# Tuning a minibinder against a Methylomicrobium response regulator

The starting design is a 69-residue minibinder that lays its first and third helices against a response regulator transcription factor from Methylomicrobium.

Target sequence: MSLRLILADDHQLVREALRALLEKEADIAVVGEAADGRELLQRVAELQPDMVIIDISMPDIDGIAATRRLHADYPSIKVIALSMFCNPQYTLEILAAGASAYVAKASAGEHLLQAIHQVAANKRYLSPKIAAELAGDSVHAKAADYVSNLDRREFDVMKLLVEGLTSSEIADRLQLSELTVETDRRIILQKLNCNNLADLIKYAIRHGLTFF

Starting design: SRRRLARILAVVLDILINIAIRGMARGKNRDEWEEILEELRRLIEKLESGDFGEEDDETLQRIIRRLRQ

In silico complex, binder last:
């Protein structure tokens, strides 16, 4: 059973090198390519892949928008983001949009296969360099102070939000209504002084509440 | 720009080097992988010195095709 992947990158030579890497793996099949976000959405509808690898290195709002659209419309499709640079805003935005992994393009040869296999096992992956840059400082010491303000249900919802589950998926997992999950999301953000999901993910990474 | 192209080529070469390293670790056809690695090292040296030209691009394309077979 091969994992069926689509590659989205605007550089043909990069796509060819990535194919050469991925096609050496017997459990991986690259079933399509896309040069931009619009083409990616078209290919996903046609090919129904298991996983999509998206280059977000350019300030191309289509890459983040495509991730958000895929997460909403095809929540079972896993998204791995590649980036030429470590822009914390793009990283947080793509994770908040639903990406399961973020890999530096400069180290894709070393890390991409591990990311694919972990994401296929329903885990999230963030390469060590990007994780360190998002953390800002190396201290975990104060996470418990803010998290202690969450009740047990709020904490369970917070963990699943950070893992990238939708409100519908969280509702199913915890046997809650979607309205309850969406209400809890607002309460969690307020209690943790976060303005949005991207802030919550950053908070969780910085305070050791999730392991990428 | 030439600086942007150089960054793309560096990413490509790093990916190909990692393919060759993985091939050597598997133990099969080690001499073949060592030849590919040596070619890739020469391409990196040319990229870093600014001597990367059309012939080197053709070599890079041939390596990619070889690795995809």
């Amino acid at each position: 059973m091969s994992l069926r992947l689509i590659l989205a990158d605007d550089h043909q030579l990069v796509r060819e090198a990535l194919r050469a890497l991925l096609e050496k793996e017997a459990d991986i099949a690259v079933v399509g390519e896309a040069a931009d976000g619009r083409e990616l959405l078209q290919r996903v509808a046609e090919l129904q892949p298991d996983m999509v690898i998206i280059d977000i290195s350019m300030p191309d709002i289509d890459g983040i928008a495509a991730t958000r659209r895929l997460h909403a419309d095809y929540p079972s499709i896993k998204v791995i983001a590649l980036s030429m640079f470590c822009n914390p805003q793009y990283t947080l935005e793509i994770l908040a949009a639903g990406a399961s992994a973020y890999v530096a393009k400069a180290s894709a040869g070393e890390h991409l296969l591990q990311a694919i296999h972990q994401v296929a096992a329903n885990k999230r992956y963030l390469s060590p360099k990007i994780a360190a840059e998002l953390a800002g400082d190396s201290v975990h010491a104060k996470a418990a102070d803010y998290v202690s303000n969450l009740d047990r249900r709020e904490f369970d919802v917070m963990k699943l939000l950070v893992e990238g589950l939708t409100s519908s998926e969280i509702a199913d997992r915890l046997q809650l209504s979607e309205l309850t999950v969406e209400t809890d999301r607002r309460i969690i953000l307020q209690k943790l002084n976060c303005n949005n999901l991207a802030d919550l993910i950053k908070y969780a990474i910085r305070h050791g509440l999730t392991f990428f | 720009s030439r600086r942007r192209l150089a960054r793309i080529l560096a990413v490509v070469l790093d990916i190909l080097i990692n393919i060759a390293i993985r091939g050597m670790a598997r133990g099969k056809n080690r001499d073949e992988w060592e030849e590919i690695l040596e070619e890739l090292r020469r391409l990196i040296e040319k990229l870093e010195s600014g001597d990367f030209g059309e012939e080197d691009d053709e070599t890079l394309q041939r390596i990619i095709r070889r690795l995809r077979q």

Computation, not measurement, supplies every structure here and every judgment of whether binding rises, falls or holds.

On the binder's first helix, Val12, Ile15, Leu16 and Ile19 cover a largely nonpolar target stretch from Leu13 to Leu21, while Val11 meets target Met84 and Lys105. Binder Arg26 and, on the third helix, Arg68 form salt bridges with target Glu25 and Glu23. Each trial makes substitutions in the best design so far and is compared with it.

## Trial 1

Is N18T/I19F/L67R predicted to compromise recognition of the target? Yes, severely.

Binder Asn18 rests against target Gly109, Ile19 fits against target Ala20, Leu21 and Lys24, and Leu67 has a backbone hydrogen bond with that lysine. The variant finds no reliable pose. A phenyl ring may crowd this site, and arginine may repel the lysine, but neither effect is isolated.

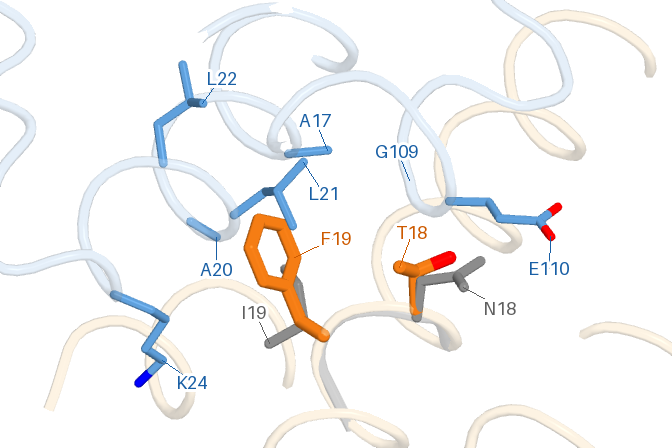
I19F and N18T on the earlier pose near target Ala20, Leu21, Lys24 and Gly109, with old side chains gray, new ones orange and target residues blue. In every panel, a dashed line is a polar contact in that particular model; a bond that most other predictions lack is treated as absent in the text.

## Trial 2

Should we expect I8A/L9V/I64L to boost binding? No, expect essentially no change.

Binder Ala8 still reaches target His11, and Val9 gives up only a faint contact with target Leu13. Leu64 keeps target Leu13 and Glu16 and adds Ala17, which binder Leu16 releases. Binder Asp14 gains a hydrogen bond to the target's Gly109 backbone. These nonpolar swaps seem tolerable, but the starting design stays in place.

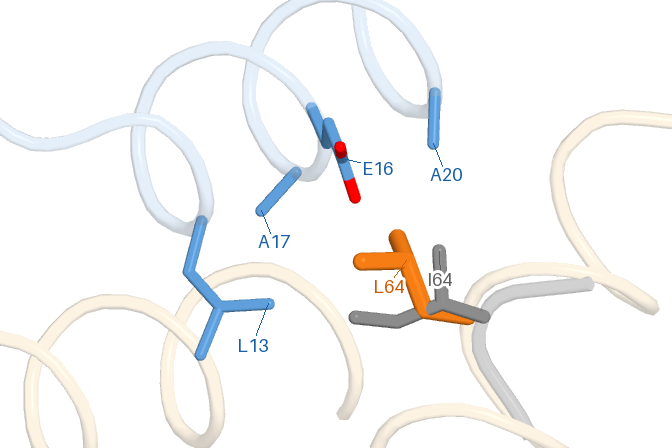
I64L beside target Leu13, Glu16, Ala17 and Ala20.

## Trial 3

Does I8V/V11R/L67V retain, exceed or fall short of the predicted binding of the best design so far? It falls far short.

No credible complex emerges. Binder position 8, beside target His11, has already tolerated shrinking, which points toward the other substitutions. Arg11 brings a long, positive side chain to where valine meets target Met84 and Lys105, and β-branched Val67 may disturb the helix that bonds to target Lys24.

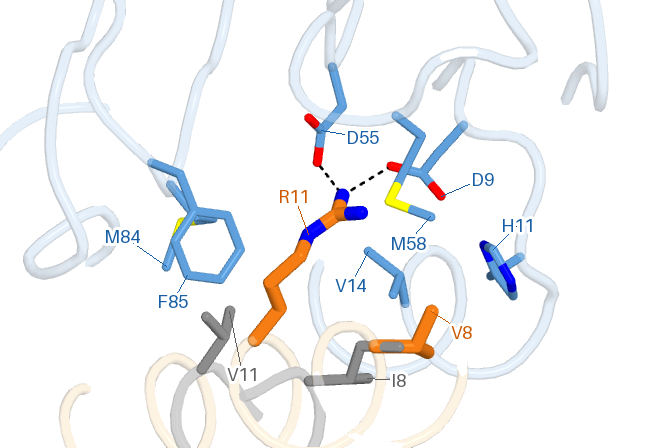
V11R and I8V among target His11, Val14, Met84 and Phe85.

## Trial 4

Is L9V/L16N/R22M modelled as a stronger binder or a weaker one? A much weaker one.

The variant cannot be docked with confidence. L9V was tolerated in trial 2, so suspicion falls on binder Leu16, which covers target Ala17, and Arg22, which lies against target Leu113. Asparagine is polar and a poor helix former, making it an unlikely substitute for leucine.

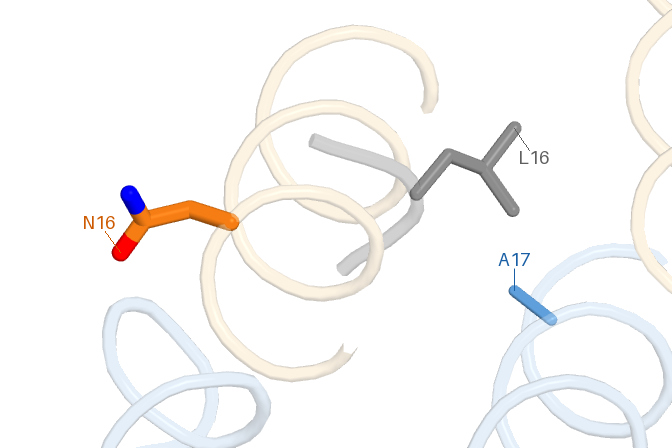
L16N on the earlier pose, beside target Ala17.

## Trial 5

Is R4M/I8T/G23Q predicted to compromise recognition? No, recognition improves, and all three substitutions are carried forward.

Binder Arg4 has no lasting contact, whereas Met4 reaches target His11 and Leu13. Thr8 keeps His11, and Gln23 brushes target Lys24. Binder Arg3 also gains a salt bridge with target Glu163, and Leu5 meets target Leu209 and Phe211. The added contact may help, as may replacing a flexible glycine within a helix.

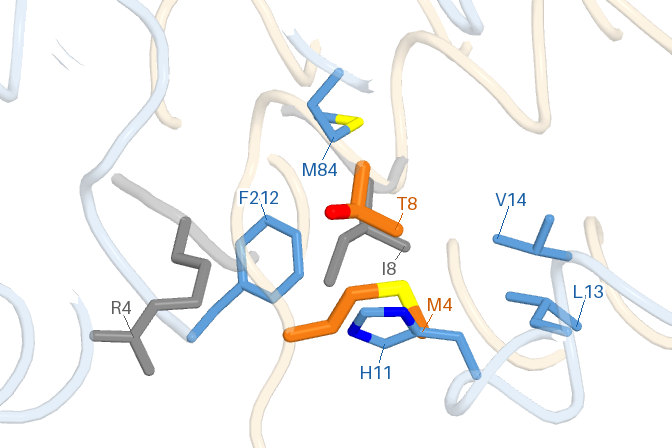
R4M and I8T near target His11, Leu13, Met84 and Phe212.

## Trial 6

Should we expect L5E/V11T/D14N to boost binding? No, expect a decline.

Binder Glu5 abandons the nonpolar target residues Phe155, Leu209 and Phe211, plausibly because a charge suits them poorly. Thr11 keeps target Lys105 but loses Met84, and Asn14 only grazes target Ala106. Binder Arg3 loses its salt bridge, and Ala6 its hold on target Gly208 and Thr210.

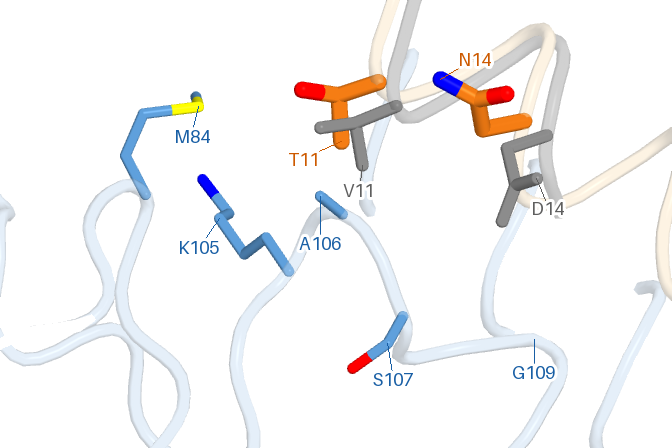
D14N and V11T near target Met84, Lys105, Ala106, Ser107 and Gly109.

## Trial 7

Does T8L/L47Y/Q61K retain, exceed or fall short of the current predicted binding? It falls short.

Binder Leu8 adds target Met84 to its His11 contact. However, Tyr47 on the second helix loses leucine's contact with target Phe212, and Lys61 loses a light touch on target Glu16. Binder Arg3 and Met4 also let go of their partners, so the local gain may be outweighed.

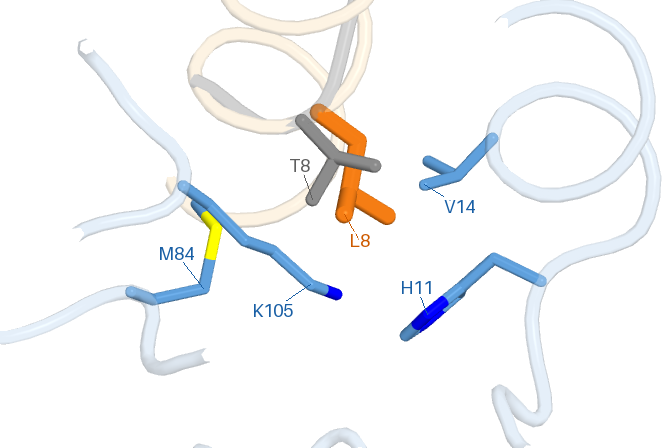
T8L among target His11, Val14, Met84 and Lys105.

## Trial 8

Is L47F/L60I/R68E modelled as a stronger binder or a weaker one? A far weaker one.

No trustworthy pose remains. Binder Arg68 lies along target Arg19 and Ala20 and pairs with Glu23. Glutamate might relieve repulsion from Arg19, but would oppose Glu23. The substitutions at binder Leu47, against target Phe212, and Leu60, near target Leu13, could also contribute.

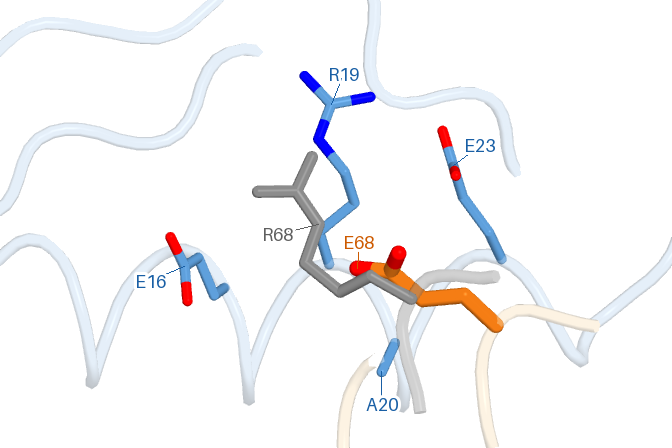
R68E beside target Glu16, Arg19, Ala20 and Glu23.

## Trial 9

Is M4V/A6S/D14H predicted to compromise recognition? Yes, recognition suffers.

Binder Val4 lacks methionine's reach to target His11 and Leu13. Ser6 loses alanine's contact with target Phe212 and its backbone hydrogen bonds to target Gly208 and Thr210. His14 makes no lasting contact, and binder Arg3 and Leu5 lose partners too. Valine and serine favor helices less than the residues they replace, so this end may loosen.

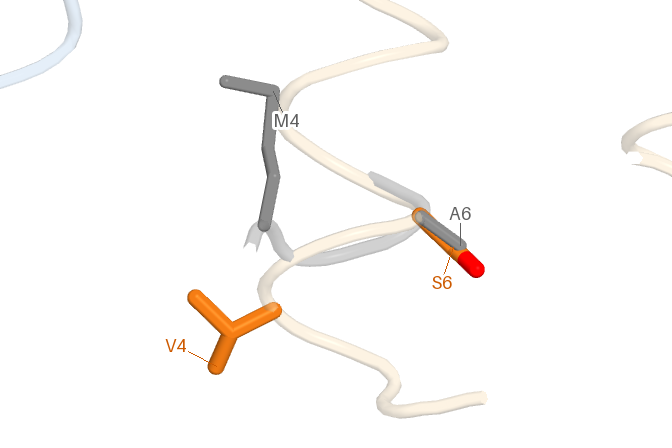
M4V and A6S, with no target residue close enough to be drawn.

## Trial 10

Should we expect D14A/R22Q/F52Y to boost binding? No, expect a steep decline.

Binder Gln22 skims target Gly109 instead of lying against Leu113, Ala14 loses aspartate's faint contacts, and Tyr52, in a loop, keeps target Phe212. Binder Val11 gains target Ala106, but Ile15 loses target Leu18 and Arg26 loses target Glu25. Arginine's long stem may help seat the helix, though these changes only partly explain so large a drop.

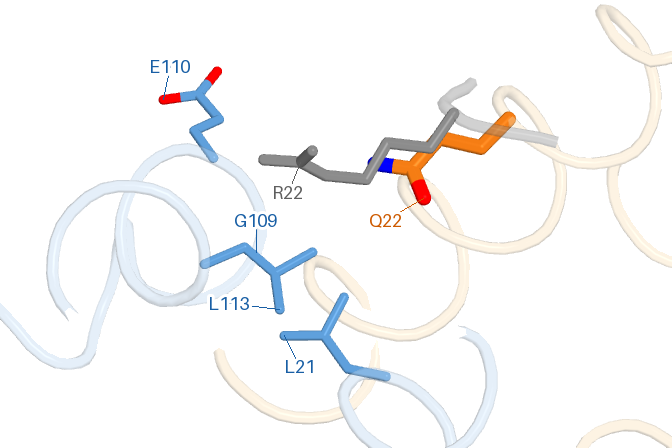
R22Q near target Leu21, Gly109, Glu110 and Leu113.

## Trial 11

Does L5Y/L16A/N18D retain, exceed or fall short of the current predicted binding? It falls short by a wide margin.

The binder shifts. Its Tyr5 leaves target Phe155, Leu209 and Phe211, and Ala16 no longer reaches target Ala17, which binder Ile64 now touches. Asp18 keeps target Gly109, while binder Arg3, Met4 and Ala6 shed contacts. Losing leucine's bulk at 16 may unsettle the interface or the binder's own fold.

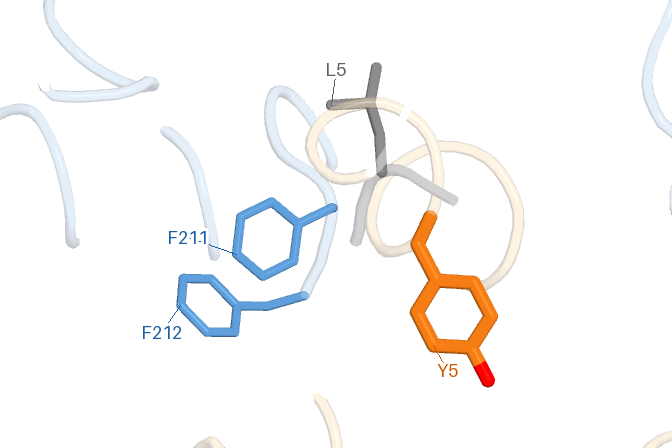
L5Y near target Phe211 and Phe212.

## Trial 12

Is M4W/I15H/L16P modelled as a stronger binder or a weaker one? A much weaker one.

Its placement on the target becomes uncertain. Binder His15 puts a polar ring where isoleucine meets target Ala17, Leu18 and Leu21. Pro16 cannot donate a backbone hydrogen bond and probably kinks the helix, while Trp4 adds bulk beside target His11 and Leu13. Any of these could be responsible.

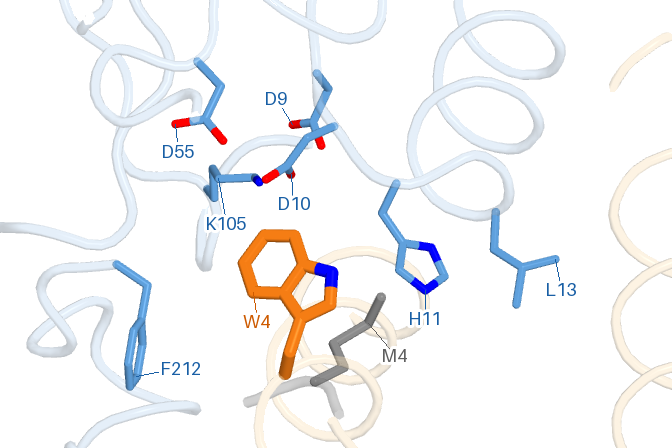
M4W near target His11, Leu13, Lys105 and Phe212.

## Trial 13

Is R3D/A6V/L60A predicted to compromise recognition? Yes, it is compromised.

Binder Asp3 loses arginine's contact with target Phe211 and its salt bridge to Glu163, as a charge reversal would suggest. Val6 loses target Gly208, Thr210 and Phe212, and Ala60 no longer grazes target Leu13. Binder Met4 and Leu5 lose contacts too, suggesting a looser start to the first helix.

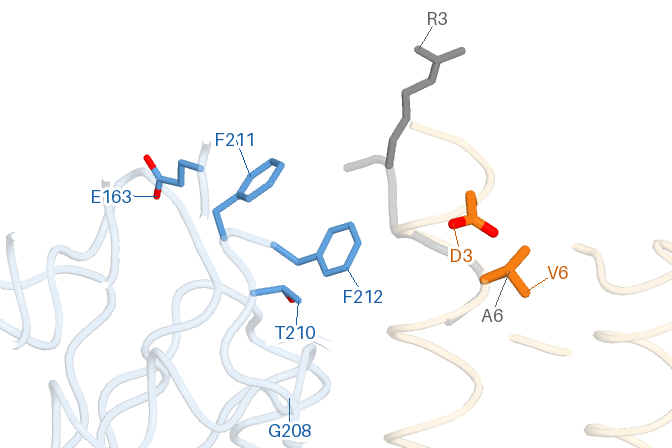
A6V and R3D near target Glu163, Gly208, Thr210, Phe211 and Phe212.

## Trial 14

Should we expect L13I/W33Y/I64V to boost binding? Yes, a boost is predicted, and this variant becomes the best design so far.

The pose shifts. Binder position 13 stays clear of the target, Tyr33 drops tryptophan's slight contact with target Lys24, and Val64 keeps target Glu16 but loses Leu13. The target contacts of binder Met4 and the Arg3 salt bridge also disappear. These losses do not explain the gain; better packing within the binder is one possibility.

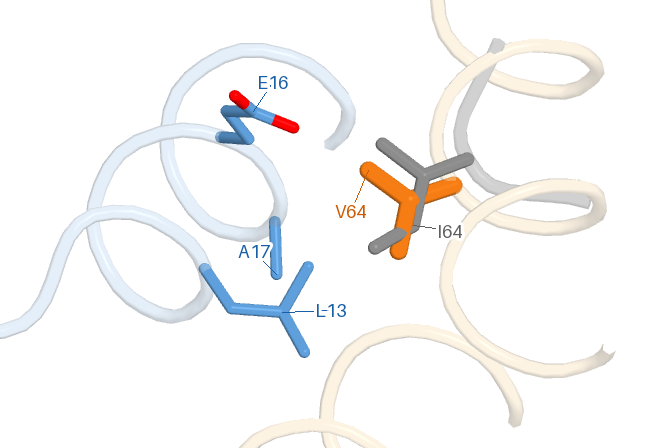
I64V beside target Leu13, Glu16 and Ala17.

## Trial 15

Does I15A/R68K/Q69M retain, exceed or fall short of the current predicted binding? It falls far short.

No dependable complex is found. Binder Ala15 is probably too small to cover target Ala17, Leu18 and Leu21. Lys68 keeps its charge but lacks arginine's broad hydrogen-bonding tip for target Glu23. Terminal Gln69 only brushes target Lys24, so its replacement seems the least likely cause.

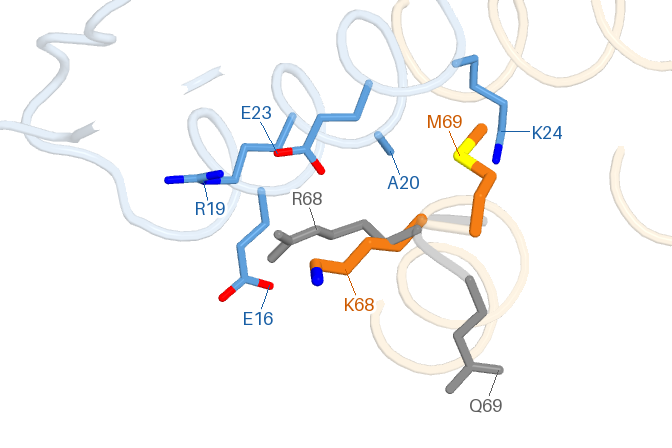
R68K and Q69M on the earlier pose, near target Arg19, Ala20, Glu23 and Lys24.

## Trial 16

Is L16R/I19L/L67D modelled as a stronger binder or a weaker one? A far weaker one.

The variant has no convincing docked position. Binder Arg16 brings charge to nonpolar target Ala17, and Leu19 changes the shape presented to target Ala20, Leu21 and Lys24. Asp67 could attract that lysine, but may destabilize the helix whose backbone bonds to it.

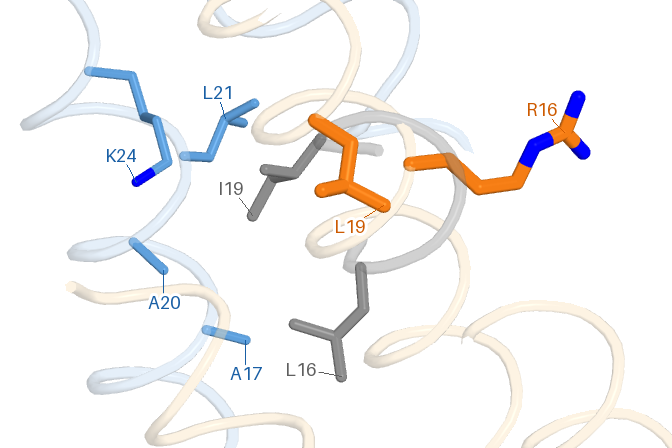
I19L and L16R on the earlier pose, near target Ala17, Ala20, Leu21 and Lys24.

## Trial 17

Is I15L/L67Y/R68Y predicted to compromise recognition? Yes, drastically.

Again the pose is unresolved. Binder Leu15 stays nonpolar but branches differently against target Ala17, Leu18 and Leu21. Tyr67 adds bulk near target Lys24, and Tyr68 cannot form a salt bridge with target Glu23. Shape, crowding and lost charge could each contribute.

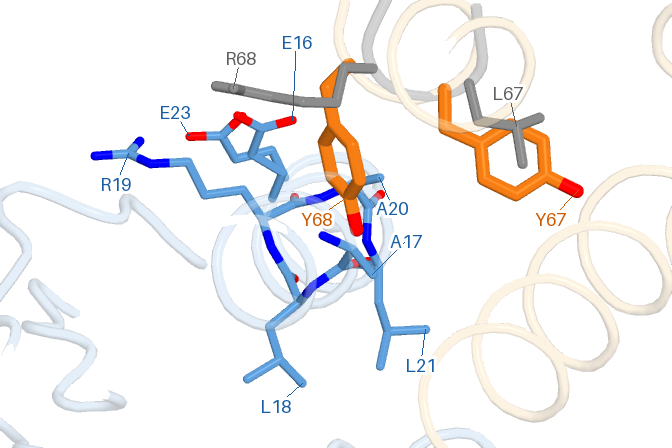
R68Y and L67Y on the earlier pose, near target Arg19, Ala20, Leu21 and Glu23.

## Trial 18

Should we expect R22M/Q23E/R26Q to boost binding? No, expect a decline.

Binder Met22 keeps target Leu113 and adds Lys24, but loses arginine's hydrogen bond to the target's Glu110 backbone. Glu23 on the binder still lies against target Lys24, while Gln26 loses the salt bridge with target Glu25. The arginines' polar contacts appear useful. Because R22M permits a pose here, L16N becomes the likelier cause of the trial 4 result.

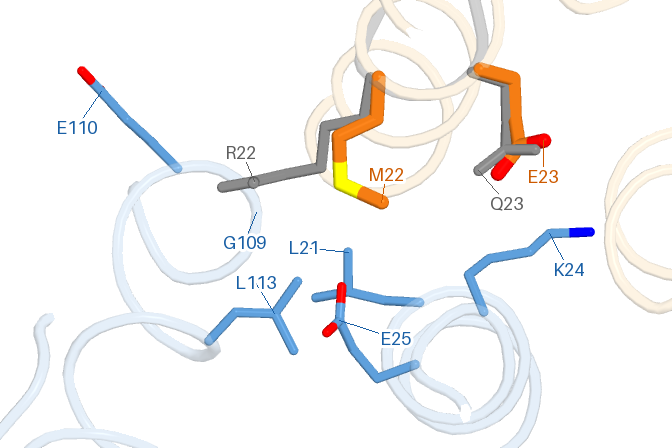
R22M and Q23E near target Lys24, Glu25, Glu110 and Leu113.

## The resulting design

The best design overall comes from trial 14 and carries R4M/I8T/L13I/G23Q/W33Y/I64V. It is predicted to bind better than the start, with a confidently modelled interface.

Final sequence: SRRMLARTLAVVIDILINIAIRQMARGKNRDEYEEILEELRRLIEKLESGDFGEEDDETLQRIVRRLRQ

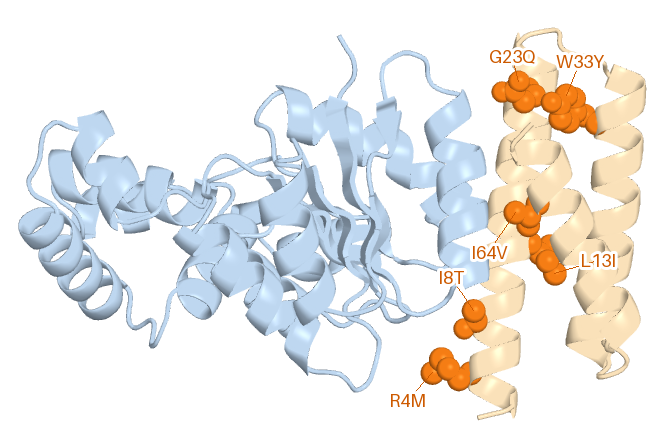
The final complex, with the target pale blue, the binder pale orange and side chains that differ from the start as orange spheres.

## What this target wants

The predictions favor an aliphatic face on the binder's first helix: Val11 against target Met84 and Lys105, and Val12, Ile15, Leu16 and Ile19 along the target stretch from Leu13 to Leu21. On the third helix they favor keeping Leu67, whose backbone bonds to target Lys24. Every variant altering binder position 15, 16, 19 or 67 fares far worse, although always with other substitutions present.

Around that face they favor arginines: binder Arg22 for target Leu113 and the Glu110 backbone, Arg26 for target Glu25, and Arg68 for target Glu23. Binder position 8 accepts alanine or threonine beside target His11, and position 64 accepts leucine or valine beside target Glu16. Contacts with the target's C-terminal end appear dispensable, since the final interface does without them.

The predictions argue against charge, proline or large size changes in the nonpolar face, and against giving up those arginines. Even an isoleucine-to-leucine swap at binder position 15 or 19 should not be assumed safe.